Interviewer: The starting design is an antibody Fv against a DUF3562 domain-containing protein from Mycobacterium, with each chain numbered sequentially.

The target: MVQVSEERLLADIERRLAGEFPRFAADDVGDLLRQEHARFRGSRIRDYVTLLAEKRARDELKRRLN

The starting design: VH: QVQLQESGPGLVKPSETLSLTCTVSGGSVSNSEYAWGWIRQPPGKGLEWIGSIYRYEITPYNPSLKSRVTISVDTSKNQFSLKMNSMTAADTAVYYCARADVGLAGPDSTTILVFFDYWGQGTLVTVSS VL: QSALTQPPSVSGAPGQRVAISCTGSSANIGAGNSVHWYQQLPRTAPKLLIYGSNKRPSGVPDRFSGSQSGTSASLVITGLQPEDEADYFCQSLDSSPVQLVFGTGTKVTVL

This is the structural model for those sequences.
Amino acid sequence: MVQVSEERLLADIERRLAGEFPRFAADDVGDLLRQEHARFRGSRIRDYVTLLAEKRARDELKRRLN
Amino acid sequence: QVQLQESGPGLVKPSETLSLTCTVSGGSVSNSEYAWGWIRQPPGKGLEWIGSIYRYEITPYNPSLKSRVTISVDTSKNQFSLKMNSMTAADTAVYYCARADVGLAGPDSTTILVFFDYWGQGTLVTVSS
Amino acid sequence: QSALTQPPSVSGAPGQRVAISCTGSSANIGAGNSVHWYQQLPRTAPKLLIYGSNKRPSGVPDRFSGSQSGTSASLVITGLQPEDEADYFCQSLDSSPVQLVFGTGTKVTVL
Repeated sequence: MVQVSEERLLADIERRLAGEFPRFAADDVGDLLRQEHARFRGSRIRDYVTLLAEKRARDELKRRLN
Repeated sequence: QVQLQESGPGLVKPSETLSLTCTVSGGSVSNSEYAWGWIRQPPGKGLEWIGSIYRYEITPYNPSLKSRVTISVDTSKNQFSLKMNSMTAADTAVYYCARADVGLAGPDSTTILVFFDYWGQGTLVTVSS
Repeated sequence: QSALTQPPSVSGAPGQRVAISCTGSSANIGAGNSVHWYQQLPRTAPKLLIYGSNKRPSGVPDRFSGSQSGTSASLVITGLQPEDEADYFCQSLDSSPVQLVFGTGTKVTVL
């Protein structure tokens, strides 16, 4: 929606992912999430960007546990 | 396997509010990888996306319907719902709930995909006095 | 209109090839957004047939294929069978305004 709303969503996602993957430092989870979100900086379509960033970050965290 | 089932009244009087519920089994409405959508089809006509919801609070709506549509989630019942105000005869349709998968494609994995991989069987809603 | 344009009908004999076009605009297919296809058998719910323009979900026969170029997409059915008689809808993501748009639908008739 708006940029302010995306930042709030990312903060909520970071808390959820950090709880889901307690073996990683919360700062590392946050950095990964922001890296994935930055991939969409130029996208005109904003409604799904935080969902995709979360999905990609989760997939990467799962890969690192293996 | 994820299954979706619509429930609600089949007949609504003009000007009243439609309220439909979709019950999800074999999966969770709380799964943040998916969105949960409502699509309708007037008899003999095509498909129209009404809106979707993900993470219980993000609700993209069809701009032409946005003013009278609310989509919500009840995680305790594993359900999501549609409310549509001010129903008219033009709103007579089969209403489907569906799960939306969201992904990426293209050379840099930057093309956004949104598609509906599981659908309910649909419920006819007739608006008549 | 926010719809993608499809021919109202196409037909073919059993064993033949049919193609269904899906024409959009610079705000959807022309922006590079993928096209998805749904099959709707009579009096049933739509079923995902192709996603990401050319990918088949598990259980969809390889005689169904999809492609995308420019502002258009195409669904091709080879080896047409009687059970392919259905309505087919394309769908994409529109960026102006941001919404999900379906095609107008194509009835495939098997002769």

How does it sit?

Designer: The structures and binding effects here are all computed, not measured. Heavy-chain CDR-H3 lies across the target's hydrophobic F40, Y48, L51 and L52, with heavy-chain D101 pairing with target K55. CDR-H2 reaches target L9, D47, T50 and E54, while CDR-H1 meets E54, K55 and R58. Light-chain CDR-L3 rests on the target's loop residue I45.

Interviewer: What happens with heavy-chain P to K at position 60 and T to I at 110?

Designer: Predicted affinity increases, and this becomes the parent sequence. Lysine gives up proline's contact with target Y48 but forms a salt bridge with D47. Isoleucine packs against target F40 and S43, where threonine only grazed R39. Hydrogen bonds also shift nearby, and either change could account for the gain.

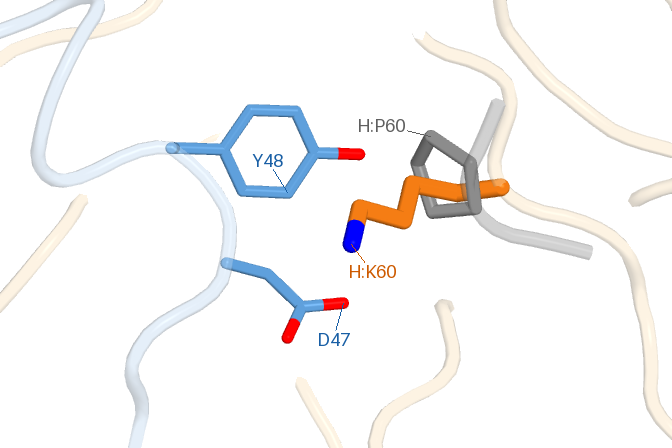
Heavy-chain P to K at position 60 beside target D47 and Y48, with the old side chain gray, the new one orange and the target blue. These views use one predicted model apiece and draw its polar contacts as dashes; the text follows the consensus of the predictions, so the two can differ.

Interviewer: And heavy-chain S to W at position 109, with light-chain L to V at 93?

Designer: Predicted affinity decreases sharply. The serine skimmed target R39 and the leucine touched I45, but the variant cannot be placed reliably, so its contacts are unknown. Tryptophan may be too bulky, though the changes cannot be separated.

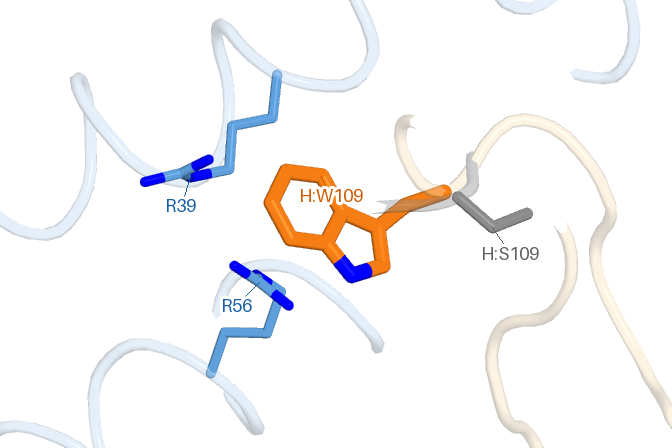
Heavy-chain S to W at position 109, with target R39 and R56.

Interviewer: What about heavy-chain Y to F at position 56 and V to I at 114?

Designer: The pair is predicted to be deleterious. Without the hydroxyl, position 56 loses its hydrogen bond to target R16 and makes no lasting contact. Isoleucine meets target Y48 as valine did. The lost bond is a plausible cause, but so is the added bulk.

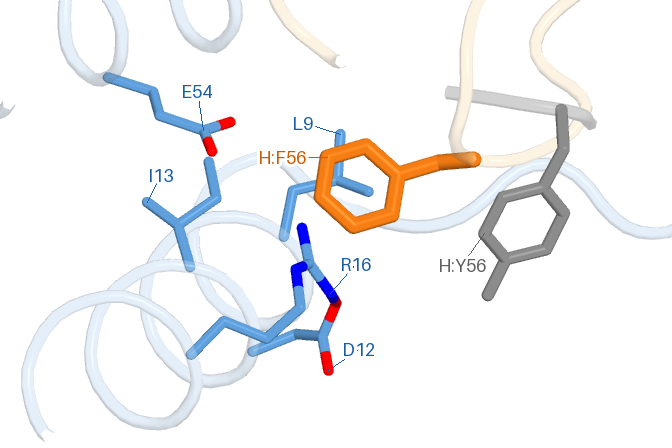
Heavy-chain Y to F at position 56 near target L9, D12, I13, R16 and E54, with the old binder overlaid on the new pose.

Interviewer: In the light chain, S to K at position 95 and V to I at 98?

Designer: Predicted affinity decreases. Lysine keeps serine's contact with target I45, but isoleucine touches only D47, where valine reached both. Poorer coverage of I45 or the added charge might outweigh a new salt bridge between heavy-chain E33 and target R58.

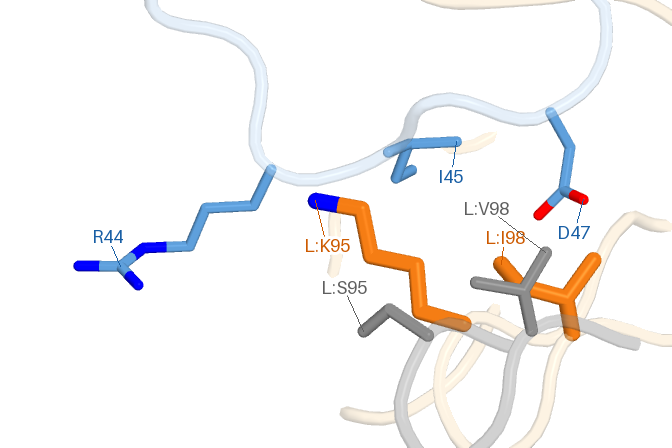
Light-chain S to K at position 95 and V to I at 98, with target R44, I45 and D47.

Interviewer: How about heavy-chain L to I at position 104, with light-chain V to N at 98?

Designer: This is predicted to be neutral, so the parent sequence stays. Isoleucine retains target F40 and L52 but loses R56, and asparagine only brushes the loop that valine pressed against. Heavy-chain I110 picks up target G42. These outer contacts seem to allow some give.

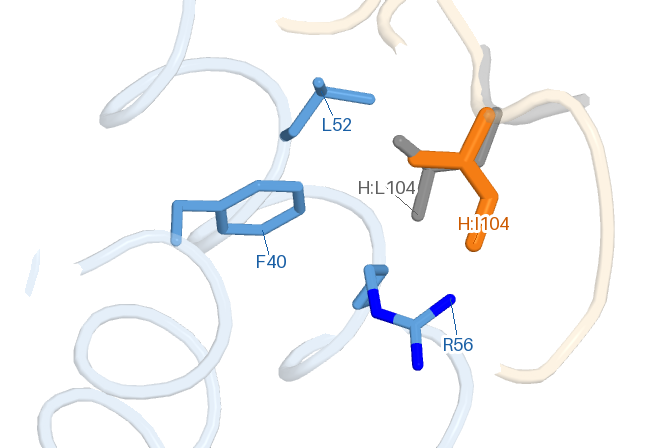
Heavy-chain L to I at position 104, with target F40, L52 and R56.

Interviewer: Heavy-chain D to G at position 108?

Designer: Predicted affinity is essentially unchanged, and the parent sequence keeps aspartate. It hardly reaches target R39, and glycine makes no stable contact, so there is probably little to lose.

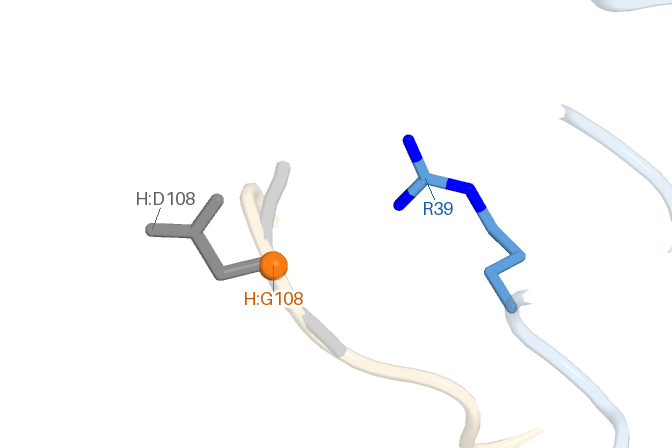
Heavy-chain D to G at position 108, near target R39.

Interviewer: What does light-chain L to T at position 93 do?

Designer: It is predicted to be deleterious. The smaller, more polar threonine scarcely reaches target I45, and light-chain S95 loses that contact too. I45 appears to favor a nonpolar partner here.

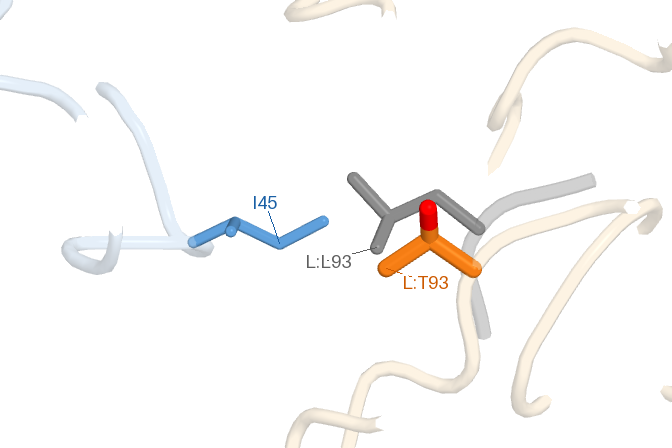
Light-chain L to T at position 93, beside target I45.

Interviewer: And heavy-chain E to S at position 33, with I to Q at 110?

Designer: Together they are predicted to be neutral and are not carried forward. Serine still touches target K55 and removes a negative charge near D59. Glutamine gives up target F40 and S43, while heavy-chain I112 gains I45. Relieved repulsion may offset lost packing, or both may matter little.

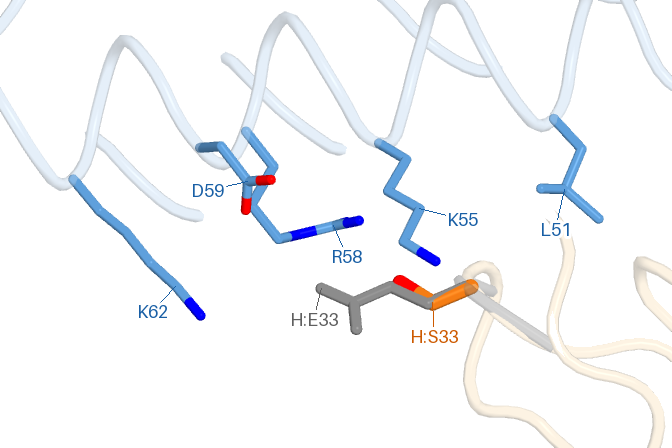
Heavy-chain E to S at position 33, with target L51, K55, R58, D59 and K62.

Interviewer: What about heavy-chain Y to A at position 56 and V to F at 114?

Designer: Predicted affinity decreases greatly. Alanine loses the hydrogen bond to target R16. Phenylalanine still contacts target Y48, but heavy-chain Y54 loses its bond to that residue's backbone, suggesting crowding. New contacts elsewhere evidently fail to compensate, and either change could be responsible.

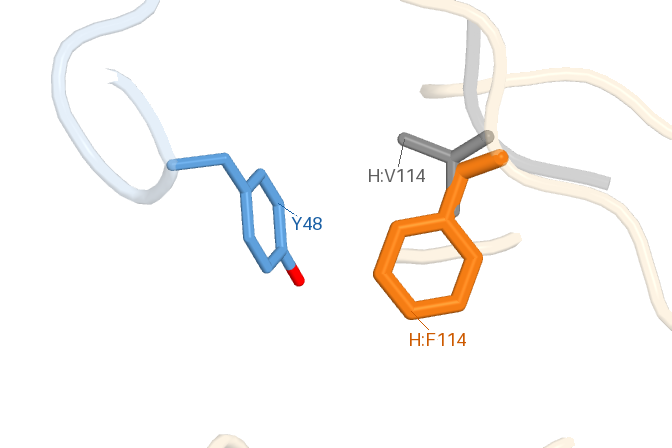
Heavy-chain V to F at position 114, against target Y48.

Interviewer: Heavy-chain R to Q at position 55?

Designer: Predicted affinity increases, giving a new parent sequence. Arginine touched target I13 and formed a salt bridge with E54, but sat near the positive R16. Uncharged glutamine hydrogen-bonds to target E54 and to T50's side chain and backbone, and packs against T50 and L51. Those bonds, without the repulsion, seem worth more than the salt bridge.

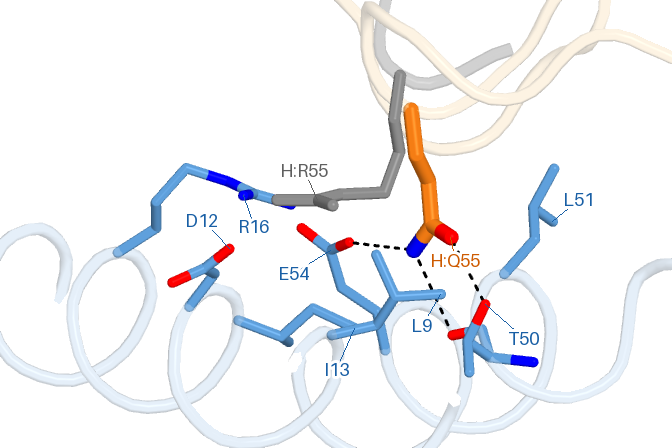
Heavy-chain R to Q at position 55, among target L9, D12, I13, R16, T50, L51 and E54.

Interviewer: How does heavy-chain S to F at position 52 fare?

Designer: It is predicted to be deleterious. The ring packs against target Y48, which serine only grazed, but heavy-chain L104 loses target R56 and light-chain V98 loses I45. The extra bulk may nudge the other loops out of place.

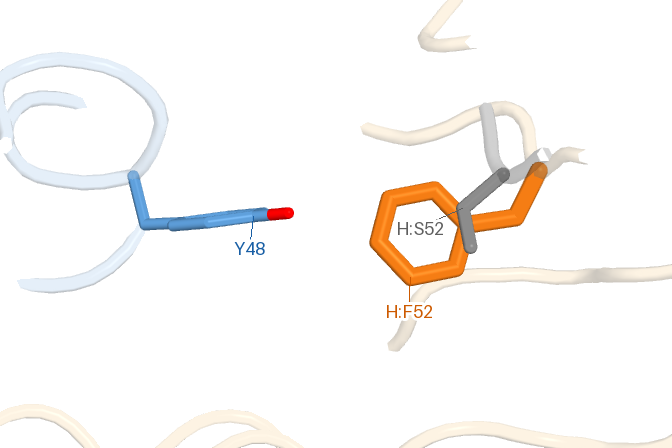
Heavy-chain S to F at position 52, beside target Y48.

Interviewer: And light-chain N to E at position 33, with L to V at 93?

Designer: Predicted affinity holds steady, as does the parent sequence. Asparagine skimmed target I45, whereas glutamate forms a salt bridge with R44. Valine keeps I45, though heavy-chain L104 loses target L52. Valine is tolerated in this company, which casts suspicion on the tryptophan it accompanied earlier.

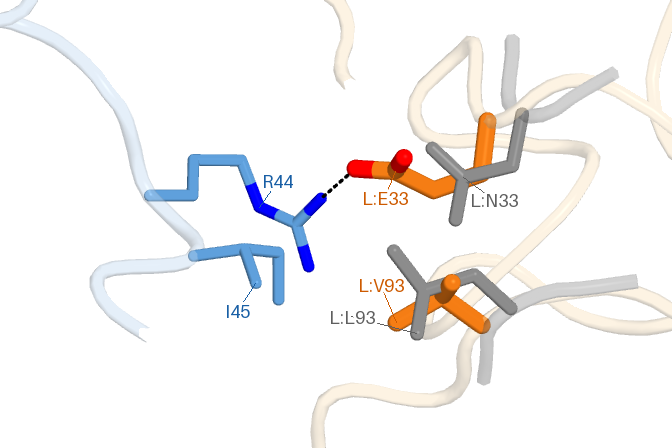
Light-chain N to E at position 33 and L to V at 93, with target R44 and I45.

Interviewer: What about heavy-chain L to V at position 104 and V to Y at 114?

Designer: Predicted affinity decreases. Valine at 104 loses target R56, as isoleucine did in a neutral variant. Tyrosine contacts target Y48, but heavy-chain V102 no longer does. Each enlargement at 114 fares worse, suggesting limited room, although none occurs alone.

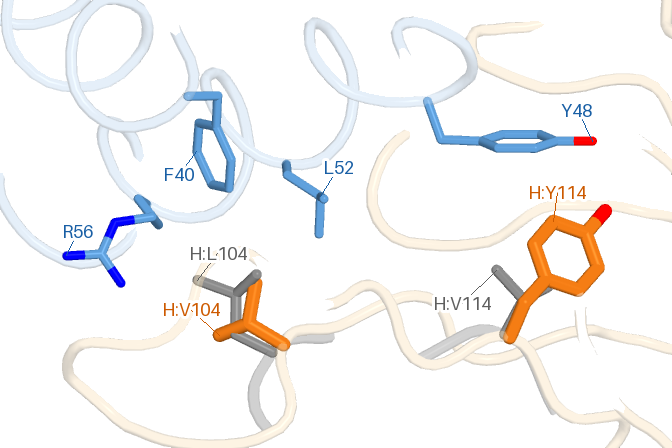
Heavy-chain L to V at position 104 and V to Y at 114, with target F40, Y48, L52 and R56.

Interviewer: Heavy-chain Q to H at position 55, with I to P at 110?

Designer: That combination is predicted to be deleterious. Histidine adds packing with target L9 and I13 and keeps a hydrogen bond to T50, but loses those to T50's backbone and E54. Proline abandons target F40 and S43 and may distort the loop. Either could explain the decline.

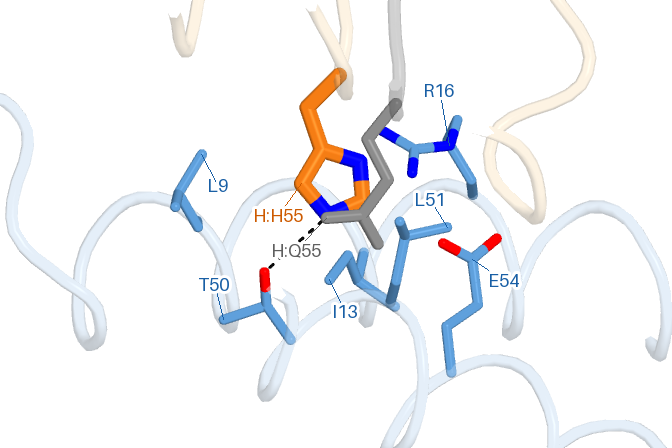
Heavy-chain Q to H at position 55, with target L9, I13, R16, T50, L51 and E54.

Interviewer: And heavy-chain K to N at position 60?

Designer: The change is predicted to be neutral, and lysine stays. A hydrogen bond to target D47 replaces the salt bridge, while heavy-chain E33 pairs with target R58. A polar partner for D47 seems sufficient.

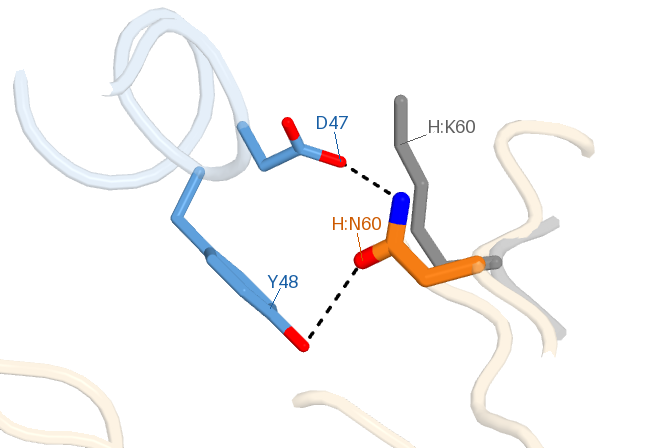
Heavy-chain K to N at position 60, with target D47 and Y48.

Interviewer: What about heavy-chain S to T at position 32 and E to D at 33?

Designer: Predicted affinity increases, and both enter the parent sequence. Threonine keeps serine's hydrogen bonds to target E54 and R58 and adds packing against E54. The shorter aspartate still touches target K55, avoids glutamate's close approach to D59, and forms a salt bridge with R58. Glutamate makes that bridge in some unimproved variants, so it probably isn't the whole explanation.

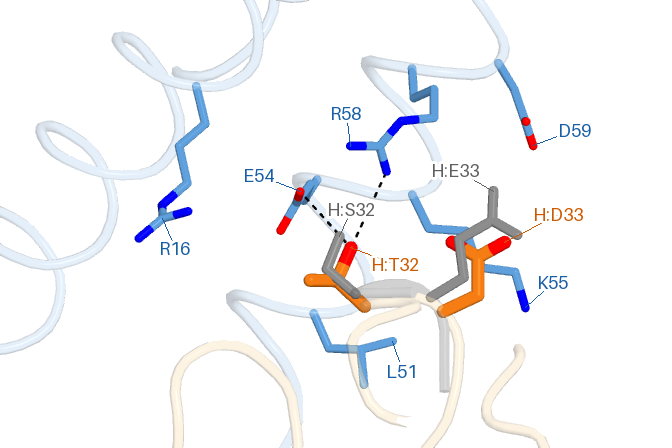
Heavy-chain S to T at position 32 and E to D at 33, with target R16, L51, E54, K55, R58 and D59.

Interviewer: Which design is best overall?

Designer: This one, with heavy-chain T32, D33, Q55, K60 and I110 and the original light chain. Its interface is confidently modelled, and its predicted affinity is far above the start's.

The final design: VH: QVQLQESGPGLVKPSETLSLTCTVSGGSVSNTDYAWGWIRQPPGKGLEWIGSIYQYEITKYNPSLKSRVTISVDTSKNQFSLKMNSMTAADTAVYYCARADVGLAGPDSITILVFFDYWGQGTLVTVSS VL: QSALTQPPSVSGAPGQRVAISCTGSSANIGAGNSVHWYQQLPRTAPKLLIYGSNKRPSGVPDRFSGSQSGTSASLVITGLQPEDEADYFCQSLDSSPVQLVFGTGTKVTVL

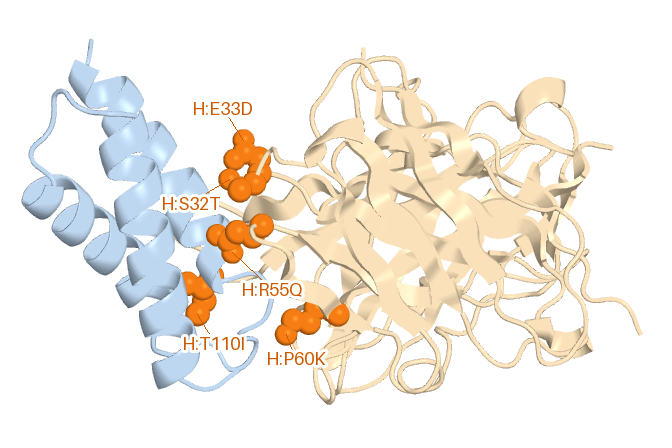
The final complex, with the target pale blue, the binder pale orange and the changed side chains as orange spheres.

Interviewer: So what does this target want from a binder?

Designer: The predictions favor nonpolar cover for target F40, Y48, L51 and L52, supplied by heavy-chain Y54, V102, L104, I110, I112 and V114, and for target I45, notably from light-chain L93. Around that, they favor matched polar partners in the heavy chain: glutamine at 55 for target T50 and E54, lysine or asparagine at 60 for D47, T32 and D33 for E54 and R58, and D101 for K55.

They disfavor arginine at heavy-chain 55, phenylalanine at heavy-chain 52 and threonine at light-chain 93. Less certainly, since those changes come in pairs, they favor keeping heavy-chain Y56 beside target R16 and avoiding extra bulk at heavy-chain 109 and 114.